Engineer: What surface does the binder cover on phage tail assembly chaperone G from Vagococcus salmoninarum?

Analyst: A largely helical face, with nonpolar side chains among polar ones, and an adjoining loop. All structures and effects on binding here are computed, not measured.

Engineer: The target sequence is MSKIKEFKLELFDEKTEGVETITVHKFVSTGDLYETIEVAERFENPELTFKEQIDTAMGVITSVFGGQKTSDGKKVDAKLIKERLSSEDFMTVAQEIIMIKTGQDPNWTPPVAN

The starting design, a 69-residue minibinder, is RRRRRRRRLRRRYRRYREQTSEFIDAVEEELRGIDDSDEEKRAKARALLAFLKFELKYYEFKISLAEDD

A model of the two together, with the target as the first chain:
């Protein structure tokens, strides 16, 4: 498998009513492995509130897409993702990032939109 | 129209919950087959499993919201 992985994020723009896909090609490093383990430990922490767990999932997304630019020149960060990422896609995007960083087959059958 | 949209969303999140549960089962089976000495491969599988269990909880929450209305 190539060590450089492809990550995709679809953002909605209410003004154009269109979807923009941001693509990141990223070397998945040993640092990414340590980061993913820390994320897993947070999800298993019984002291975290549900909101803190959702915020942890947001961190998964920003770990890949943070700092990227949209076609209208906005920096991708948690605020922009809250504004432009469909709530129906949020967990799916985070799941795909975790799958890629852990070496799982991206072609297993994730939830399919009809 | 609101009631119909809520039923559609509820069916969608129930489908996601079922798919996530199947994925959890698959990853748990994979983890059982990984050599205990292969710490990196086991850590990766455990991390994915932890996220999937949270994702399942998330979908159960979304279903609960749809049922309360």
């Amino acid at each position: 498998m190539s060590k450089i992985k492809e990550f995709k994020l679809e953002l909605f723009d209410e003004k154009t009513e269109g979807v923009e896909t941001i693509t990141v090609h990223k070397f998945v490093s040993t640092g990414d492995l340590y980061e993913t383990i820390e994320v897993a430990e947070r999800f298993e922490n019984p002291e975290l509130t549900f909101k803190e767990q959702i915020d942890t999932a947001m961190g998964v997304i920003t770990s890949v897409f943070g700092g990227q630019k949209t076609s209208d020149g906005k920096k991708v960060d948690a605020k922009l993702i809250k504004e432009r990422l469909s709530s129906e896609d949020f967990m799916t995007v985070a799941q795909e990032i975790i799958m890629i960083k852990t070496g799982q087959d991206p072609n297993w059958t994730p939830p399919v939109a009809n | 129209r609101r009631r119909r949209r809520r039923r559609r969303l509820r069916r969608r999140y129930r489908r996601y919950r079922e798919q996530t549960s199947e994925f959890i089962d698959a990853v748990e089976e994979e983890l059982r087959g990984i050599d205990d000495s292969d710490e990196e491969k086991r850590a990766k599988a455990r991390a994915l499993l932890a996220f999937l269990k949270f994702e399942l909880k998330y979908y159960e929450f979304k279903i609960s919201l749809a049922e309360d209305d």

Each step makes substitutions in the parent, the best binder so far. What happens with Leu9→Lys and Lys44→Leu?

Analyst: Leu9, on the binder's first helix, grazes target Glu88, while Lys44, on its second, rests against target Leu33 and Thr102. Predicted affinity is lower, so the parent stays. Leu44 keeps both contacts and Lys9 has no steady partner. Losing the charge at 44 may matter, but either substitution could be responsible.

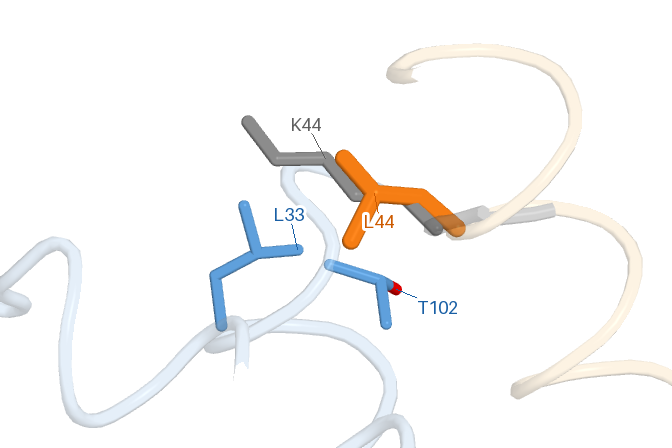
Lys44→Leu beside target Leu33 and Thr102, with the old side chain gray, the new one orange and target residues blue. Each close-up shows one of several predicted models, with close polar atoms joined by dashes; the text follows the consensus of the predictions, so the two can differ.

Engineer: And Glu40→Gln with Ala43→Leu?

Analyst: On the second helix, Glu40 meets target Leu33 and Ala43 meets target Ile37. Predicted binding is essentially unchanged, and neither is kept. Both replacements touch the same partners, suggesting some tolerance in charge and size here.

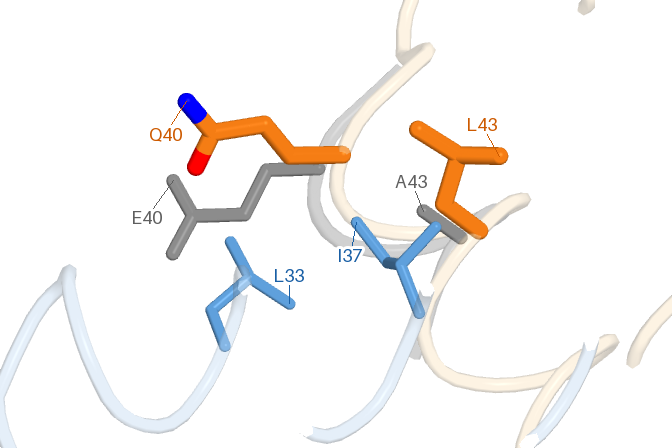
Glu40→Gln and Ala43→Leu with target Leu33 and Ile37.

Engineer: What about Phe54→Gly and Lys57→Met?

Analyst: Phe54 sits among the target's Phe43, Phe50, Gln53, Ile54 and Met91. Lys57 touches target Phe50 and hydrogen-bonds to Gln53. Predicted affinity is far lower, and the pair is dropped. No reliable bound arrangement emerges. Glycine may empty a nonpolar site and loosen the helix, while methionine cannot make lysine's hydrogen bond.

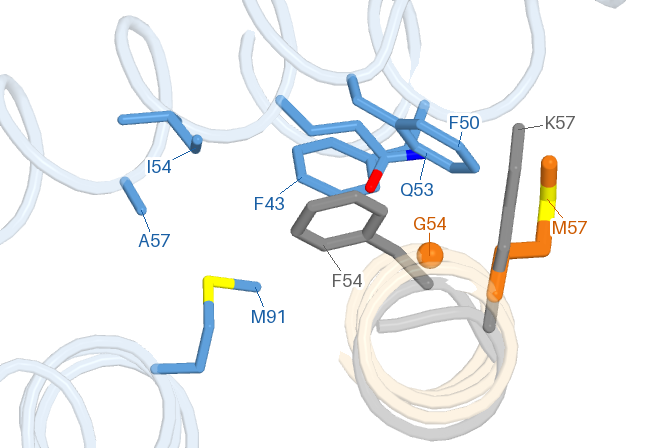
Phe54→Gly and Lys57→Met with target Phe43, Phe50, Gln53, Ile54 and Met91.

Engineer: How does Ala47→Met fare?

Analyst: Ala47 lies against target Thr36. Predicted binding is reduced, leaving the parent in place. Methionine reaches the target's Leu33, Thr36, Ile37, Ala40 and Thr102, but binder Phe23 and Glu55 lose target Gln95, and binder Tyr59 loses Met91. The extra bulk probably shifts the binder, trading established contacts for new ones.

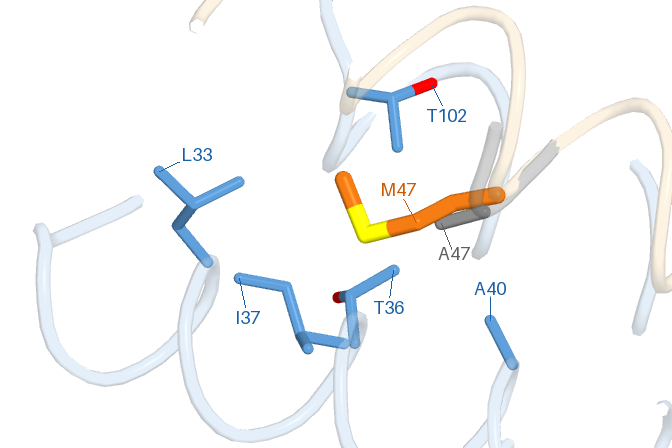
Ala47→Met among target Leu33, Thr36, Ile37, Ala40 and Thr102.

Engineer: What do Tyr16→Lys and Gln19→Arg do?

Analyst: Both are on the first helix, where Tyr16 brushes target Glu88 and Gln19 brushes target Pro110 and Val112. Predicted affinity is higher, and this becomes the parent. Lys16 hydrogen-bonds to the Glu88 backbone, while Arg19 has no lasting contact. Binder Tyr13 also gains Glu88, and Phe51 gains target Met91. Lysine's long, donor-tipped side chain plausibly helps, though its share isn't isolated.

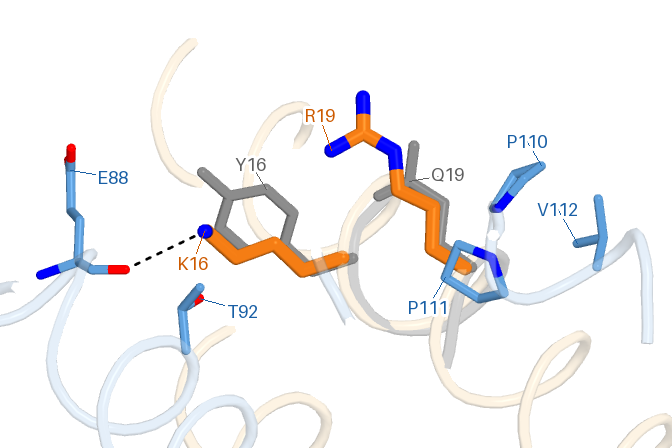
Tyr16→Lys and Gln19→Arg with target Glu88, Thr92, Pro110 and Val112.

Engineer: Then Glu29→Asp with Phe51→Ile?

Analyst: Glu29 has no steady partner, whereas Phe51, midway along the second helix, touches the target's Phe43, Met91, Ala94, Gln95 and Ile98. The pair leaves predicted binding about unchanged and isn't adopted. Asp29 stays free, and Ile51 keeps everything except Gln95. Binder Tyr59 loses target Met91, but Ala26 gains target Pro110, and Tyr58 gains target Phe90 and a hydrogen bond to the Ser87 backbone. These shifts may offset one another.

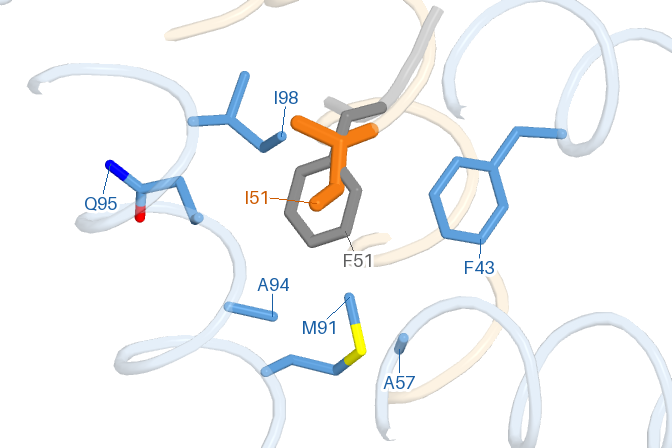
Phe51→Ile with target Phe43, Met91, Ala94, Gln95 and Ile98.

Engineer: What comes of Phe23→Asn, Ala47→Ile and Phe61→Val together?

Analyst: Phe23 covers target Gln95 and Met99, Ala47 lightly touches target Thr36 and Ala40, and Phe61 meets target Phe50. Predicted affinity is lower, so none carries forward. Asn23 only skims Gln95 and Trp108, and Val61 retains Phe50. Ile47 presses on the target's Thr36, Ile37, Ala40 and Thr102, while binder Glu40 loses Leu33. Lost nonpolar cover at 23 and crowding at 47 are both plausible causes.

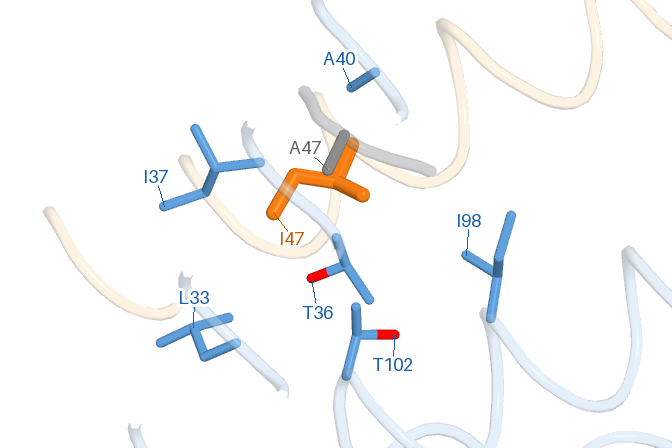
Ala47→Ile with target Thr36, Ile37, Ala40 and Thr102.

Engineer: And Glu55→Asp alone?

Analyst: Glu55, on the second helix, lies against target Met91 and Gln95. Predicted binding is sharply reduced, and the parent stands. The complex has no dependable pose, so no new contacts explain this. Aspartate is one carbon shorter, which might matter in this particular parent.

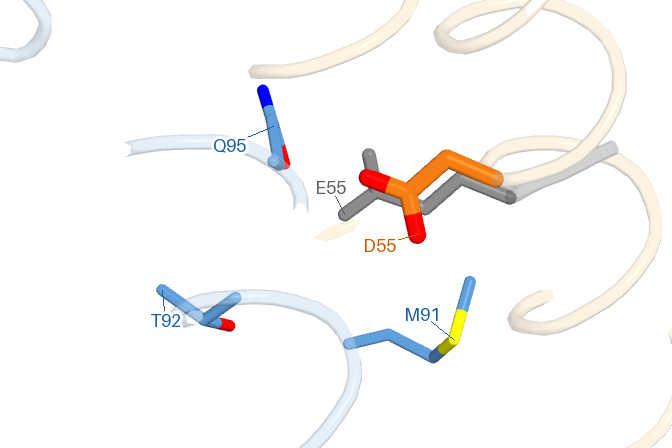
Glu55→Asp with target Met91, Thr92 and Gln95.

Engineer: How about Phe23→Ser with Ala26→Glu?

Analyst: Phe23 rests on target Gln95 and Met99, and Ala26 just reaches target Pro111. With both replaced, predicted affinity is lower and the pair is discarded. Ser23 only grazes target Pro110, and Glu26 finds no stable partner. As with asparagine, a small polar residue at 23 probably covers this patch poorly.

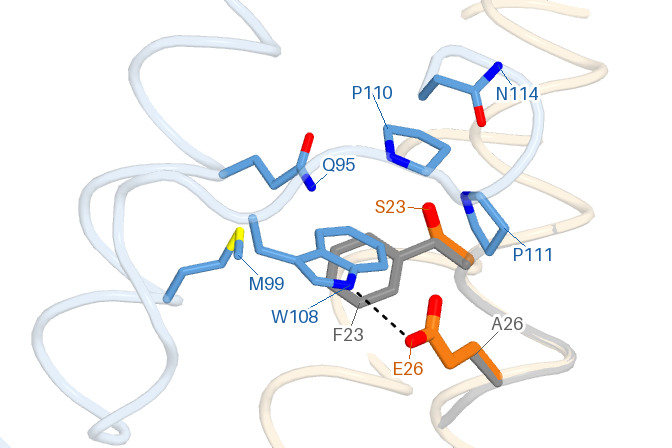
Phe23→Ser and Ala26→Glu with target Gln95, Met99, Pro110 and Pro111.

Engineer: What of Phe23→Leu with Lys44→Arg?

Analyst: Phe23 again starts on target Gln95 and Met99, and Lys44 on target Leu33 and Thr102. Predicted binding is improved, making this the parent. Leu23 contacts Met99 and Trp108. Arg44 keeps both partners and adds a hydrogen bond to the Thr102 backbone, and binder Glu55 gains one to Gln95. Nonpolar cover at 23 and a longer donor at 44 may both contribute.

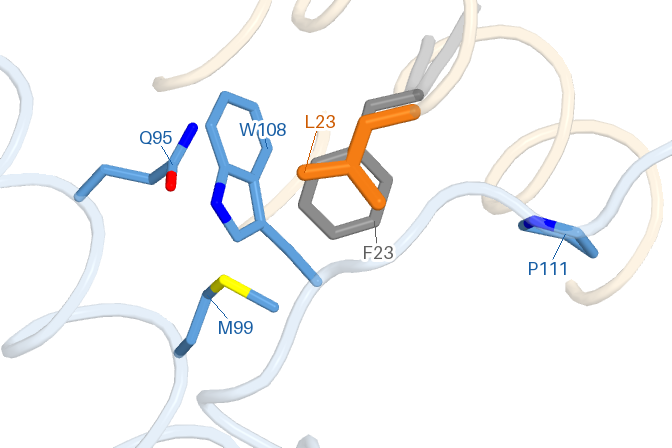
Phe23→Leu with target Gln95, Met99 and Trp108.

Engineer: What does Phe51→Ile do by itself in this parent?

Analyst: Phe51 still touches the target's Phe43, Met91, Ala94, Gln95 and Ile98. Here predicted affinity is lower, so phenylalanine stays. Isoleucine again misses Gln95, and binder Ala26 and Tyr58 make the same gains as before, but Ala47 loses target Ile37. The ring probably fills the site better, although the earlier neutral result suggests its advantage depends on the surrounding sequence.

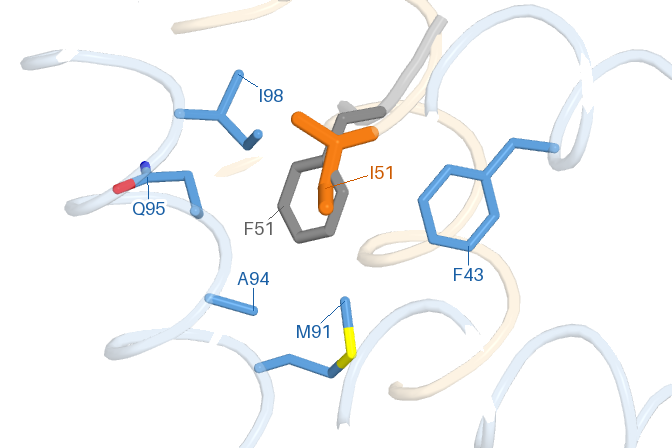
Phe51→Ile among target Phe43, Met91, Ala94, Gln95 and Ile98.

Engineer: And Glu55→Asp in this parent?

Analyst: Glu55 touches target Met91 and Gln95, and now hydrogen-bonds to the latter. Predicted binding is roughly unchanged, and glutamate is retained. Asp55 keeps Met91 and the hydrogen bond. Binder Arg12 gains a salt bridge to target Asp89 and Arg19 a hydrogen bond to Gln95, while Lys16, Phe51 and Phe54 each lose a contact. Perhaps Leu23 and Arg44 steady the complex enough to tolerate the shorter side chain.

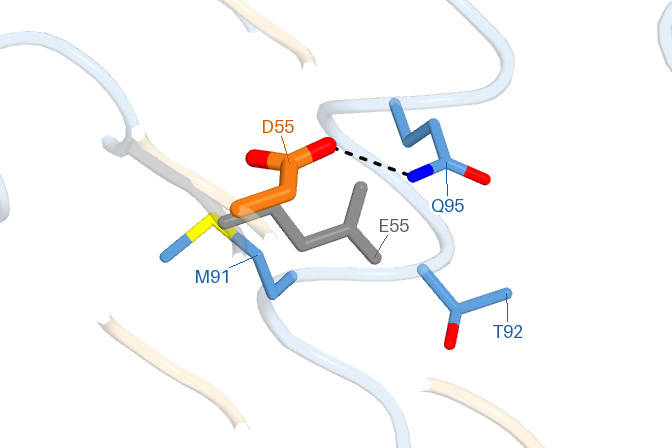
Glu55→Asp beside target Met91, Thr92 and Gln95.

Engineer: What happens with Arg44→His and Glu55→Lys?

Analyst: Arg44 touches target Leu33 and Thr102, bonding to the latter's backbone, and Glu55 holds target Met91 and Gln95. Predicted affinity is much lower, and both are set aside. His44 keeps arginine's contacts, and Lys55 keeps Met91 and the Gln95 hydrogen bond. Elsewhere, binder Lys16 loses its bond to target Glu88, Ala47 loses target Ile37, and Tyr58 loses target Ile54. Reversing a charge in an already positive binder may hurt, but the local contacts don't explain so large a drop.

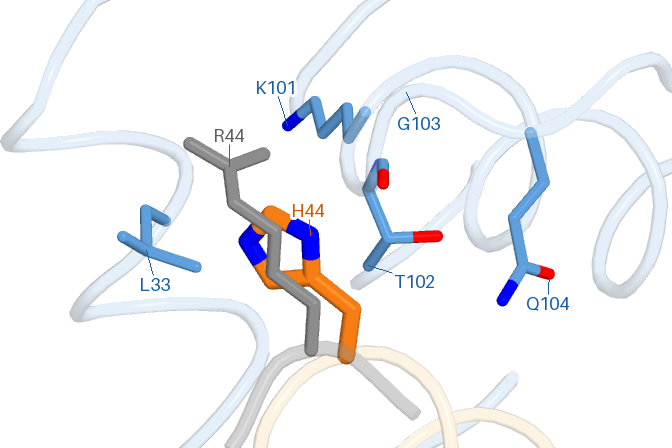
Arg44→His with target Leu33, Lys101 and Thr102.

Engineer: How does Arg12→Leu fare?

Analyst: Arg12, on the first helix, lies against target Glu88 and forms a salt bridge with it. Predicted affinity is higher, so leucine enters the parent. Leu12 still touches Glu88, and binder Leu9 now settles against it too. An exposed salt bridge can be worth little because water competes for both charges, and leucine may gain more by covering glutamate's carbon chain.

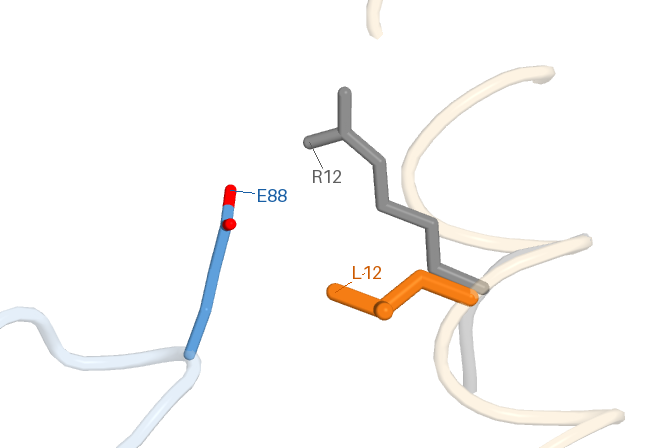
Arg12→Leu beside target Glu88.

Engineer: And Glu55→Ala with Tyr58→Phe?

Analyst: Glu55 contacts target Met91 and hydrogen-bonds to Gln95, while Tyr58 meets the target's Phe50, Ile54 and Met91. Predicted binding is reduced, and the parent is kept. Phe58 preserves those contacts, but Ala55 retains only Met91. Losing Gln95 is the likelier cause, though the missing tyrosine hydroxyl could contribute.

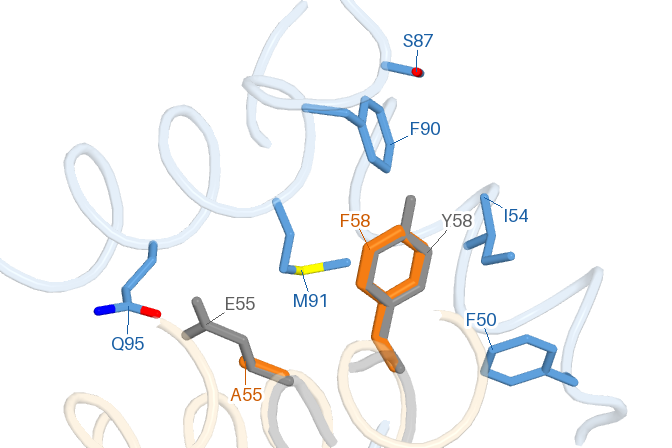
Tyr58→Phe and Glu55→Ala with target Phe50, Ile54, Met91 and Gln95.

Engineer: What about Phe51→Gly?

Analyst: The ring spans the target's Phe43, Met91, Ala94, Gln95 and Ile98. Without it, predicted affinity is lower, so Phe51 remains. Glycine scarcely reaches Phe43 and Gln95, binder Glu40 loses target Leu33, and Glu55 loses its hydrogen bond. New bonds from binder Lys57 to target Gln53 and from Tyr59 to target Thr92 apparently cannot make up for the vacated site.

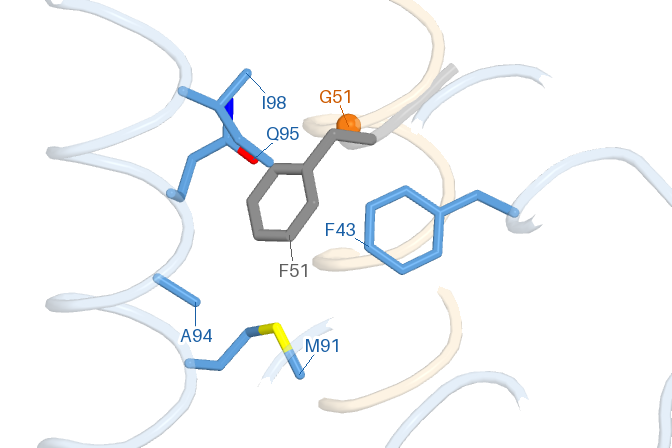
Phe51→Gly with target Phe43, Met91, Ala94, Gln95 and Ile98.

Engineer: What do Arg4→Glu, Leu12→Arg and Glu55→Ala do together?

Analyst: Arg4 has no regular partner, Leu12 touches target Glu88, and Glu55 holds target Met91 and Gln95. The combination reduces predicted binding and is dropped. Glu4 stays unengaged, Arg12 forms salt bridges to target Glu88 and Asp89, and Ala55 loses Gln95. This fits the earlier results at 12 and 55, without separating their effects.

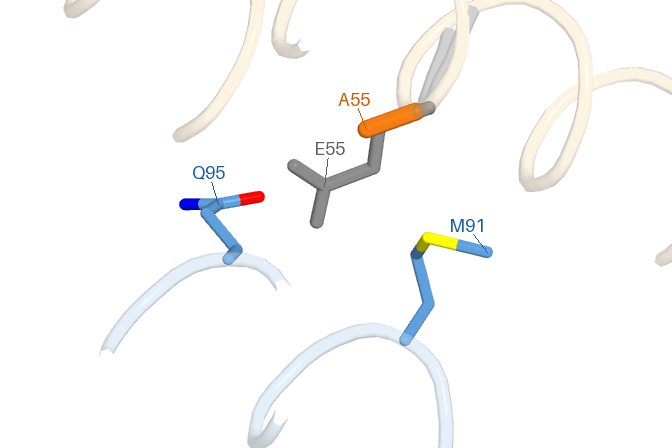
Glu55→Ala with target Met91 and Gln95.

Engineer: And Arg1→Ser, Ala26→Gly and Glu30→Gln?

Analyst: Arg1, at the binder's tip, has no steady contact. On the first helix, Ala26 touches target Trp108 and Glu30 hydrogen-bonds to target Gln104. Predicted binding is improved, and all three join the parent. Ser1 remains free, Gly26 only brushes Trp108 and Pro110, and Gln30 keeps the bond while adding contact with Trp108. A neutral amide may sit more comfortably against that ring, with glycine making room, but no single substitution can take the credit.

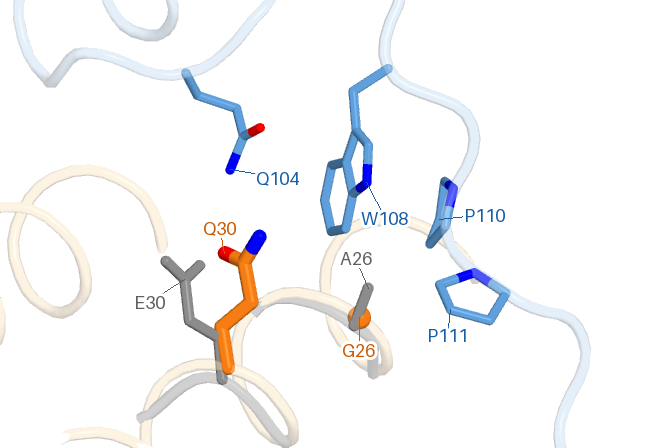
Glu30→Gln and Ala26→Gly with target Gln104, Trp108 and Pro110.

Engineer: How do Leu9→Ile and Phe54→Gln fare?

Analyst: Leu9 rests on target Glu88, and Phe54 on the target's Phe43, Phe50, Gln53, Ile54 and Met91. Predicted binding is about unchanged, so the parent stays. Ile9 loses its contact. Gln54 touches the target's Phe43, Leu48 and Gln53, hydrogen-bonding to the last, while binder Arg44 moves its backbone bond from target Thr102 to Lys101. The added polar contact may offset lost packing, so a ring at 54 seems dispensable here.

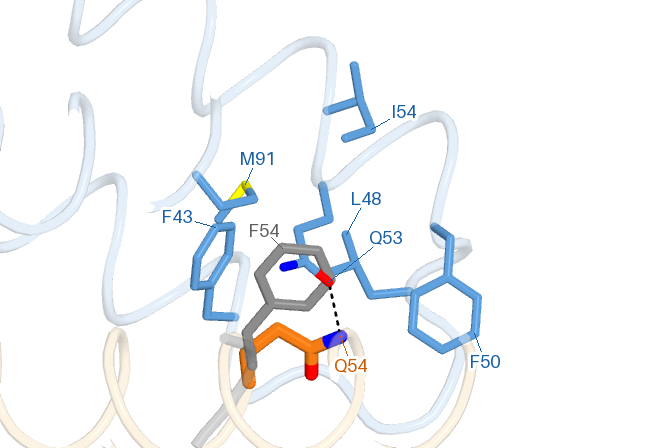
Phe54→Gln with target Phe43, Leu48, Phe50, Gln53, Ile54 and Met91.

Engineer: Which design is best overall?

Analyst: The one carrying Arg1→Ser, Arg12→Leu, Tyr16→Lys, Gln19→Arg, Phe23→Leu, Ala26→Gly, Glu30→Gln and Lys44→Arg. Its predicted affinity is far higher than the starting design's, and its interface is modelled with confidence.

Its sequence is SRRRRRRRLRRLYRRKRERTSELIDGVEEQLRGIDDSDEEKRARARALLAFLKFELKYYEFKISLAEDD

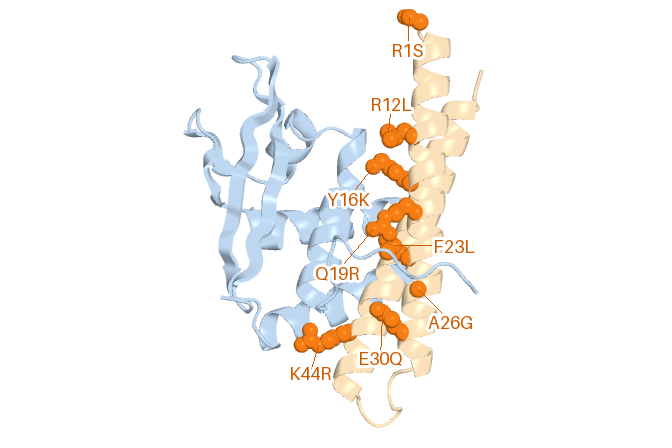
The whole final complex, with the target pale blue, the binder pale orange and side chains that differ from the start as orange spheres.

Engineer: So what does this target want from a binder?

Analyst: The predictions favor a second helix that lays large side chains across the target's Phe43, Phe50, Ile54, Met91 and Ile98. Binder position 51 does best with phenylalanine, supported by Phe54 and Tyr58, though 54 can accept glutamine. Position 47 appears to need a small residue, and 55 an acidic one that reaches target Gln95, with glutamate more dependable than aspartate.

Around that core, they favor leucine at binder position 12 against target Glu88, and a nonpolar residue at 23 near target Met99 and Trp108. Hydrogen bonds from binder Lys16, Gln30 and Arg44 reach the target's Glu88 backbone, Gln104 and Thr102 backbone respectively, although each of these residues arrives alongside other substitutions.

They weigh against bulk at binder position 47 and glycine at 51. On less direct evidence, they also disfavor glycine at 54, small polar residues at 23, and alanine or lysine at 55. Extra contacts or salt bridges alone do not ensure higher predicted affinity.